User: The target is a FeoA family protein from Bacteroidota.

Target sequence: MKLSQLNKGEQGIIKEFTDLEMSVKLMEMGCLPGEVIKVERIAPLGCPIAVSISGYQLSLRVQEASTIELI

Starting nanobody, numbered sequentially: QVQLVETGGGLVQAGGSLRLSCAASGNSISIYWMGWFRQAPGKQRELVAAITSVGRPIYADSVKGRFTISRDNTKGSVYLQMNSLKPEDTAVYYCAANRIYSGRPPEMYWGRGTQVTVSS

Folding the sequences together gives this model.
């Protein structure tokens, strides 16, 4: 299951990434495997996606979120 | 603010074992996500294993069942036990740390790496 498939208010545990180059950037931004990620808000056009990880919020493009695999 | 030093790399024959250690200094690691990455020549750096601040481990599929990550917050150390090593595991292994909490951007810290070479 990919992060981009979650609806507002849903959450999952980050498992891995489908794009190794992007994965380093995402991990530096706080998208860390083993952590719980929650979709807080989806903009009206479906992008960006606001997420939280341990209370830290960040915005992801759908393209970025589509590379994040959840458990 | 956190300095990471990897030890335990070396040359080992296929089927053998190594234990990597990552010593952290500066701050307590108890609130940090800790990870082991590896990078082989000509390849992108990839996550091998991670352990959250509450001790939840996560493994790359290629190492699941063979590698075990652990942490000792009292010693400020993270370990990677690598069993049943294969030539494909040959890489420089890096320790990494990241901290997430509300009100502050996360920041990733990297060690200098330790070479692991698995001969057939």
């Amino acid at each position: 299951m990919k992060l981009s498939q979650l609806n507002k208010g849903e959450q999952g545990i980050i498992k891995e990434f489908t794009d190794l180059e992007m994965s380093v950037k995402l991990m530096e931004m706080g998208c860390l495997p083993g952590e719980v990620i929650k979709v807080e808000r989806i903009a009206p056009l479906g992008c960006p996606i606001a997420v939280s990880i341990s209370g830290y919020q960040l915005s992801l493009r759908v393209q970025e979120a589509s590379t994040i695999e959840l458990i | 603010q956190v300095q990471l030093v990897e030890t335990g790399g070396g040359l080992v024959q296929a089927g053998g074992s190594l234990r990597l250690s990552c010593a952290a200094s500066g701050n307590s690691i108890s609130i940090y996500w800790m990870g082991w990455f590896r990078q082989a020549p000509g390849k992108q750096r990839e996550l091998v294993a991670a352990i959250t601040s509450v001790g939840r481990p996560i493994y790359a599929d290629s190492v699941k069942g063979r590698f075990t990550i652990s942490r000792d917050n009292t010693k400020g150390s993270v370990y990677l036990q690598m069993n049943s090593l294969k030539p494909e595991d040959t890489a420089v292994y890096y320790c990494a740390a990241n901290r997430i909490y509300s009100g502050r951007p996360p920041e990733m810290y990297w060690g200098r790496g330790t070479q692991v070479t698995v001969s057939s």

All structures and binding outcomes here are computed, and none has been checked by experiment.

The first trial combines R56Q in CDR2 with N98R and P105Q in CDR3. Binder R56 touches target I13 and G34, N98 hydrogen-bonds to target M27's backbone and touches L32, and P105 grazes target Y56. Is the predicted effect enhancing, neutral or detrimental?

Model: Neutral, so the start remains the incumbent. Neither glutamine holds a contact, while R98 keeps target L32 and bonds to the E28 and M29 backbone. Gains and losses may cancel.

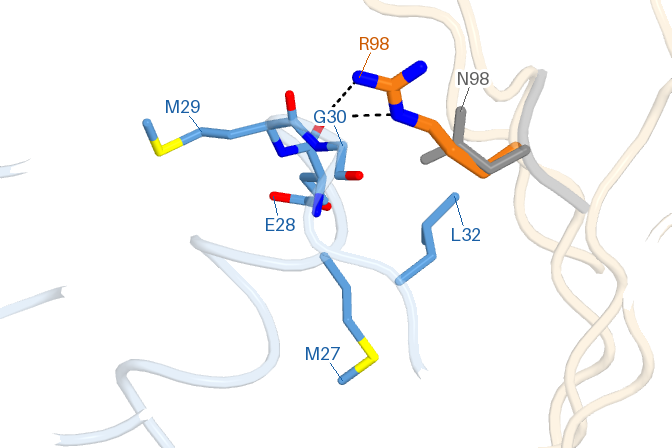
N98R near target M27, E28, M29 and L32, with the old side chain gray, the new orange and the target blue. In every panel, a dashed line is a polar contact in that particular model; the description keeps to bonds found in a majority of the models.

User: Next come S53R and I58V in CDR2, with S102A in CDR3. Binder S53 has no lasting contact, I58 meets target P33 and G34, and S102 meets target G55. Tighter or looser predicted binding?

Model: Tighter, and this becomes the incumbent. R53 brushes target E35 and S54, V58 keeps only P33, and A102 keeps G55. Arginine may suit the acidic E35, but no mutation can be credited alone.

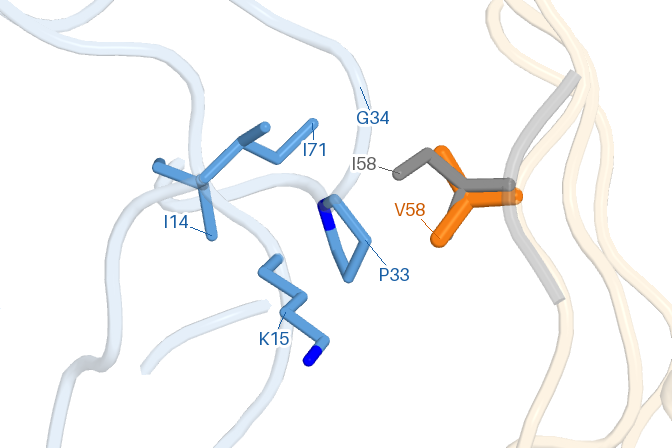
I58V near target P33 and G34.

User: Does modelled binding survive W33M, A102Y and R104F intact? W33, in CDR1, lies against target L32 and P33 and bonds to the latter's backbone. A102 touches target G55, and R104 skims Y56.

Model: No, it weakens sharply, leaving no reliable docking arrangement. Methionine lacks tryptophan's broad ring and hydrogen-bond donor, and the new aromatics might crowd the interface.

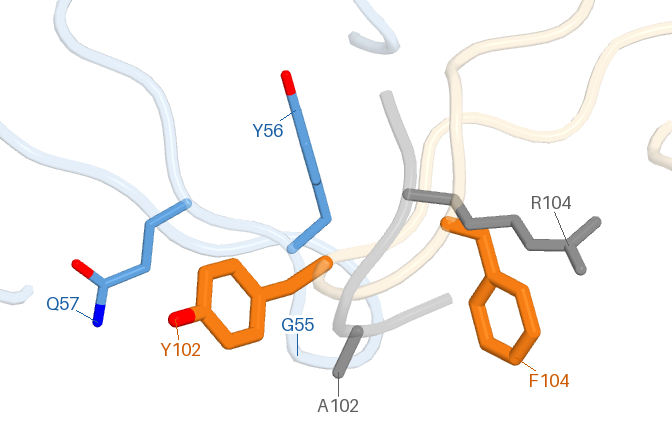
A102Y and R104F, overlaid on the incumbent's pose, near target G55 and Y56.

User: M108, in CDR3, rests on target M27 and E28. True or false: M108K is predicted to favor binding.

Model: False; it strongly disfavors it, and no convincing complex emerges. Despite the acidic E28, this spot probably needs an uncharged, greasy side chain against target M27.

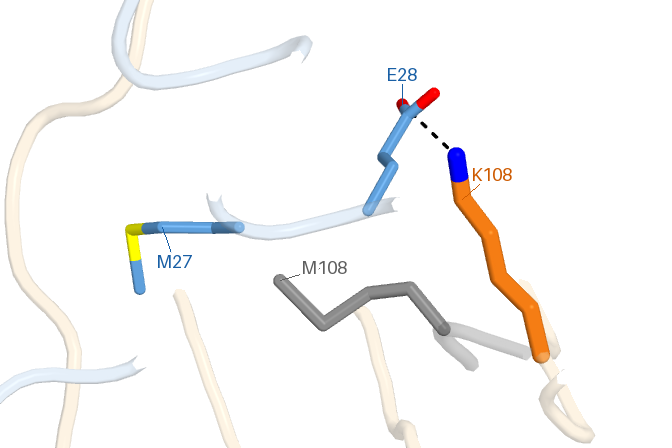
M108K near target M27 and E28.

User: Binder T52 touches target G34 and E35, R56 touches G34 and bonds to its backbone, and R104 grazes target Y56. True or false: T52S, R56K and R104K together weaken predicted binding.

Model: True. S52 only brushes target E35, K56 loses its hold, and K104 stays marginal. Threonine's methyl and arginine's guanidinium may supply grip that their near relatives lack.

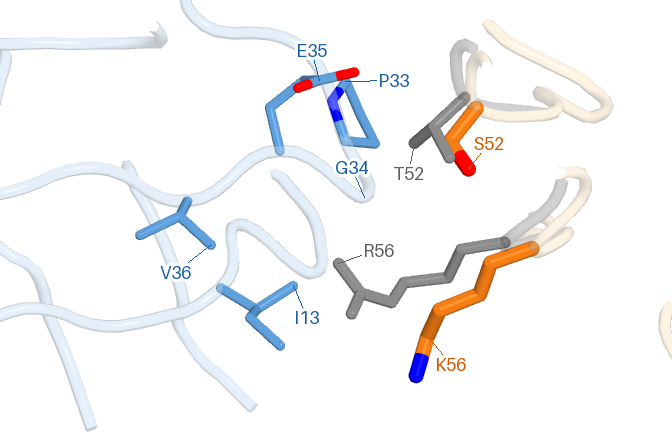
T52S and R56K near target I13, G34 and E35.

User: Y101, in CDR3, only skims target S54 and Y56. Is the Y101E variant expected to bind less well than the incumbent?

Model: No, it binds better in the model and takes over. E101 skims the same pair, and binder I100 loses target S54, so the contacts don't explain the gain.

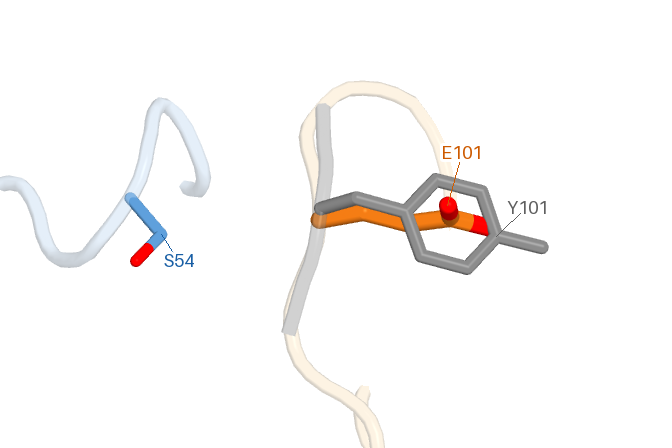
Y101E near target S54.

User: I100, in CDR3, nestles among target G30, L32, I53 and Y56. How would you classify the predicted effect of I100L?

Model: Neutral, so it is not kept. Leucine retains all four and adds target E35, while binder R53 loses a hydrogen bond to target S54 and A102 leaves G55. This largely hydrophobic patch seems to accept either isomer.

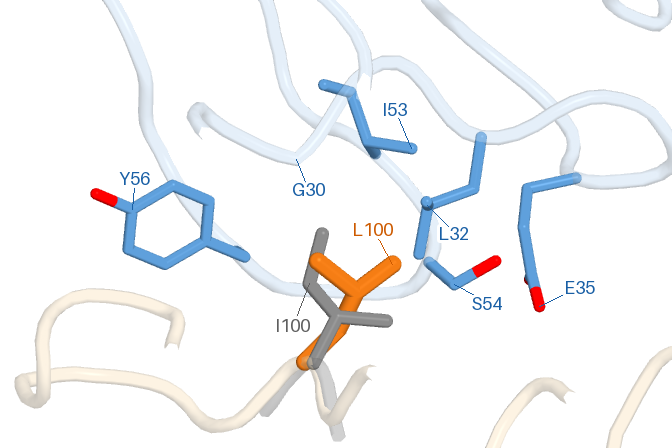
I100L near target G30, L32, I53 and Y56.

User: Tighter or looser in the model after N98A? The asparagine bonds to target M27's backbone and touches L32.

Model: Much looser. Alanine keeps L32 but cannot make the bond, and binder L47, T52 and R53 also lose contacts. Gains elsewhere, including a salt bridge from binder D61 to target K15, don't compensate. Alanine is probably too small here.

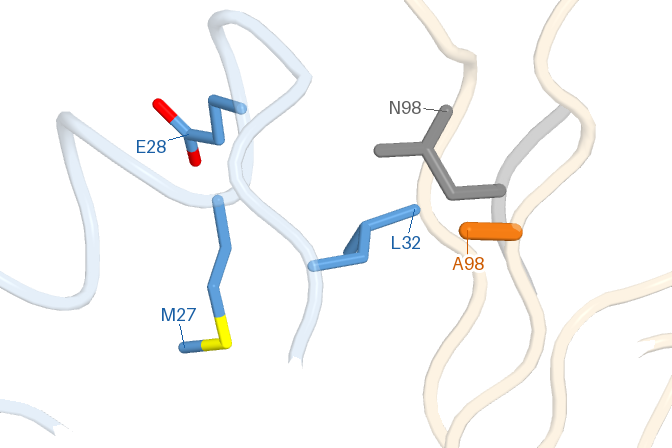
N98A near target M27, E28 and L32.

User: Does predicted binding survive R53L, N98D and P106D? Binder R53 bonds to target S54, N98 engages M27 and L32, and P106, in CDR3, sits against target M29, G30 and Y56.

Model: No, it falls steeply, with no trustworthy pose. Two aspartates facing a largely nonpolar surface near target E28 are plausible culprits, though losing the arginine may contribute.

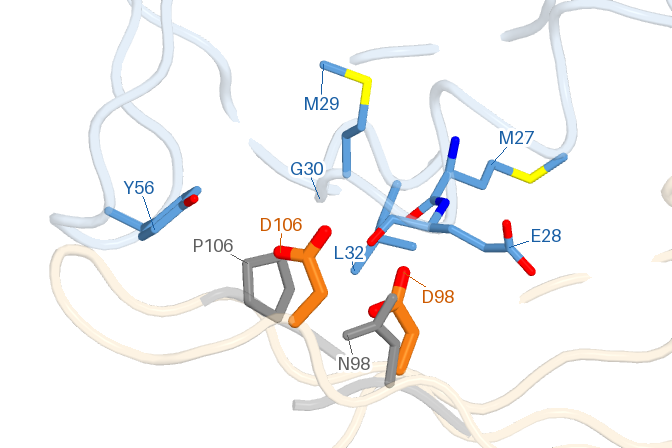
P106D and N98D, overlaid on the incumbent's pose, near target M27, E28, M29 and Y56.

User: In CDR2, T52 meets target G34 and E35, R53 bonds to S54, and V58 meets P33. True or false: T52S, R53I and V58L should favor binding in the model.

Model: False; they disfavor it heavily. L58 adds target G34, but S52 barely reaches its partners and the new isoleucine merely brushes E35. The loop probably loses both packing and a helpful positive charge.

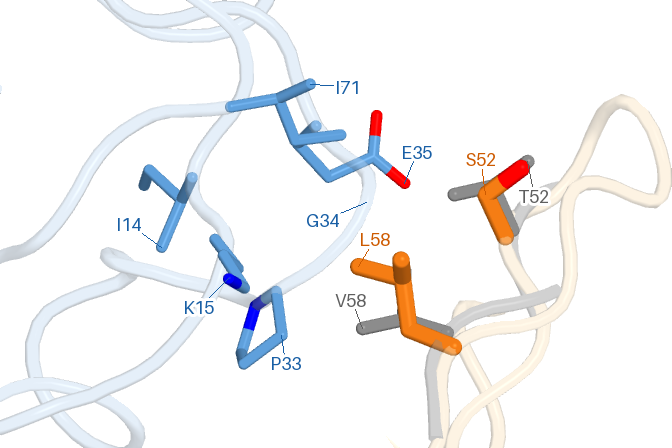
V58L and T52S near target P33, G34 and E35.

User: Binder R56 grips target I13 and G34, N98 engages M27 and L32, and A102 touches G55. True or false: R56S, N98R and A102G make a weaker predicted binder.

Model: True, far weaker. S56 disengages, G102 scarcely reaches target G55, and R98 bonds to the E28 and M29 backbone. Binder R53 gains a salt bridge with target E35, but I100 and P106 both leave G30. Lost packing may outweigh the polar gains.

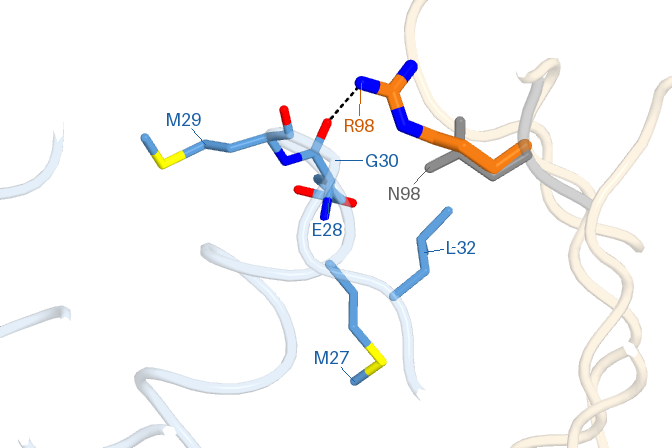
N98R near target M27, E28, M29 and L32.

User: Is a variant with N98R, P105N and P106F predicted to bind less well? N98 engages target M27 and L32, P105 grazes Y56, and P106 covers M29, G30 and Y56.

Model: Yes, less well. R98 bonds to the backbone of target M27 and E28, N105 holds nothing, and F106 trades proline's three partners for E28. Removing adjacent prolines may loosen the loop.

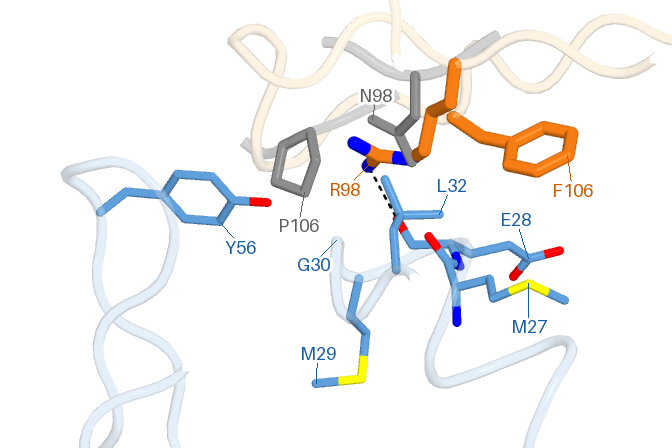
N98R and P106F near target M27, E28, M29 and Y56.

User: Classify the expected effect of T52I, I100M and R104I. T52 touches target G34 and E35, I100 meets G30, L32, I53 and Y56, and R104 skims Y56.

Model: Strongly detrimental. I52 makes only glancing contacts, M100 keeps just target L32 and I53, and I104 stays marginal. Binder R53 and R56 lose their hydrogen bonds. Shape seems to matter beyond greasiness.

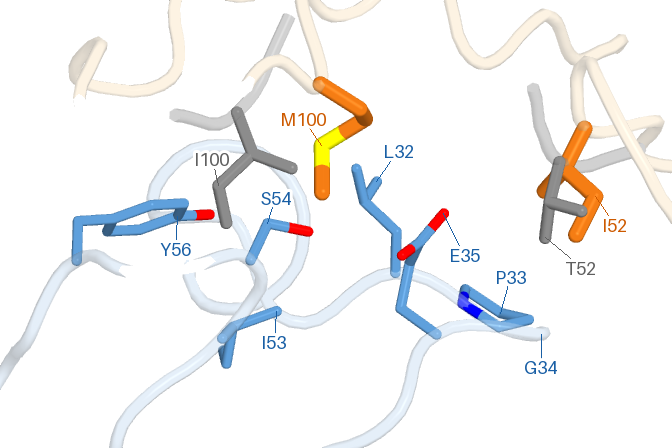
I100M and T52I near target L32, G34, E35 and I53.

User: Tighter or looser predicted binding after W33F, R53K and R56K? Binder W33 holds target L32 and P33, R53 bonds to S54, and R56 holds I13 and G34.

Model: Far looser, with no dependable placement. All three replace hydrogen-bonding side chains, and phenylalanine cannot donate at all. Preserving aromaticity and charge is apparently insufficient.

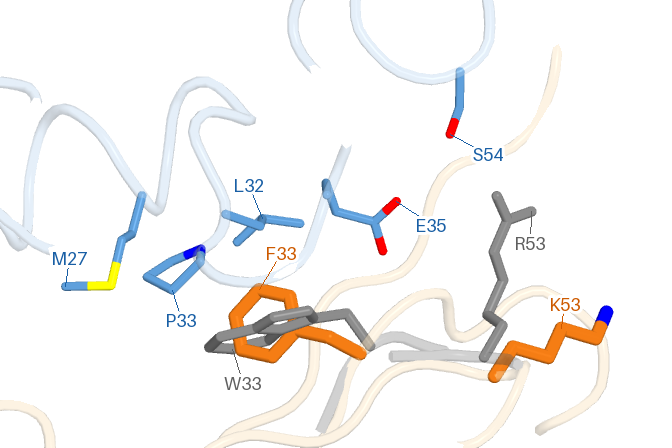
W33F and R53K, overlaid on the incumbent's pose, near target L32, P33 and S54.

User: Does computed binding survive R53W intact? The arginine bonds to target S54.

Model: No, it weakens. Tryptophan only grazes target E35, which binder T52 lets go. Since I100L shed the S54 bond harmlessly, lost charge or added bulk is the likelier cause.

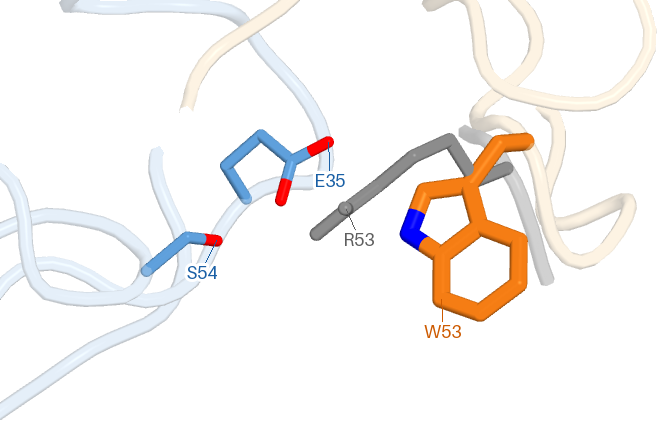
R53W near target E35 and S54.

User: N98 engages target M27 and L32, I100 meets G30, L32, I53 and Y56, and P105 grazes Y56. True or false: N98L, I100L and P105E are predicted to favor binding.

Model: True, and they are kept. L98 gives up the backbone bond but presses against target E28 and L32, L100 retains all four partners, and E105 stays peripheral. Nonpolar bulk at 98 may replace the bond. I100L alone was neutral, but the other two mutations cannot be separated.

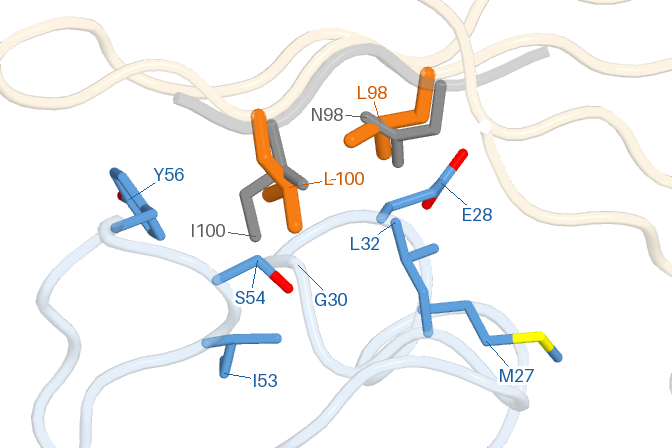
I100L and N98L near target E28, G30, L32, I53 and Y56.

User: Which design is best overall?

Model: That last one, with a confident interface and predicted binding far better than the start's. It carries S53R, I58V, N98L, I100L, Y101E, S102A and P105E.

Final sequence: QVQLVETGGGLVQAGGSLRLSCAASGNSISIYWMGWFRQAPGKQRELVAAITRVGRPVYADSVKGRFTISRDNTKGSVYLQMNSLKPEDTAVYYCAALRLEAGREPEMYWGRGTQVTVSS

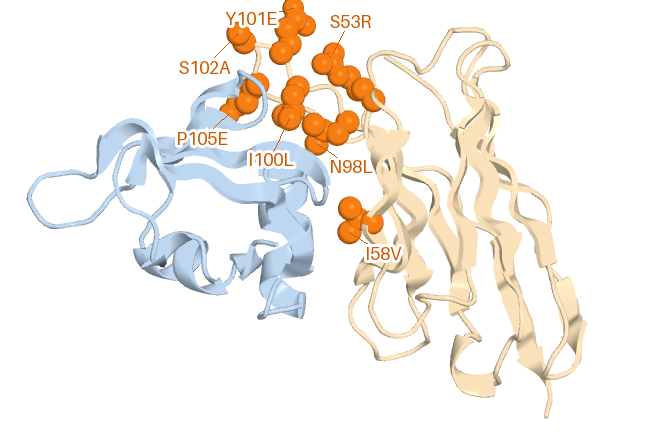
The final complex, with the target pale blue, the binder pale orange and changed side chains as orange spheres.

User: What does this target want from a binder?

Model: The predictions favor nonpolar cover for the target's stretch from M27 to P33. Binder W33 packs and hydrogen-bonds at target P33, and M108 covers target M27, supported by framework F37 and L47. Position 100 suits leucine or isoleucine, 106 suits proline, and 98 works with asparagine or, alongside other mutations, leucine.

Around target G34 and E35, the models prefer binder T52, R53 and R56, although the evidence for 52 and 56 comes only from combined mutations. Glutamate is favored at peripheral 101 and tolerated at 105.

The clearest predicted liabilities are lysine at 108, alanine at 98 and tryptophan at 53. Replacing W33, T52 or P106 also looks risky, even with a similar side chain.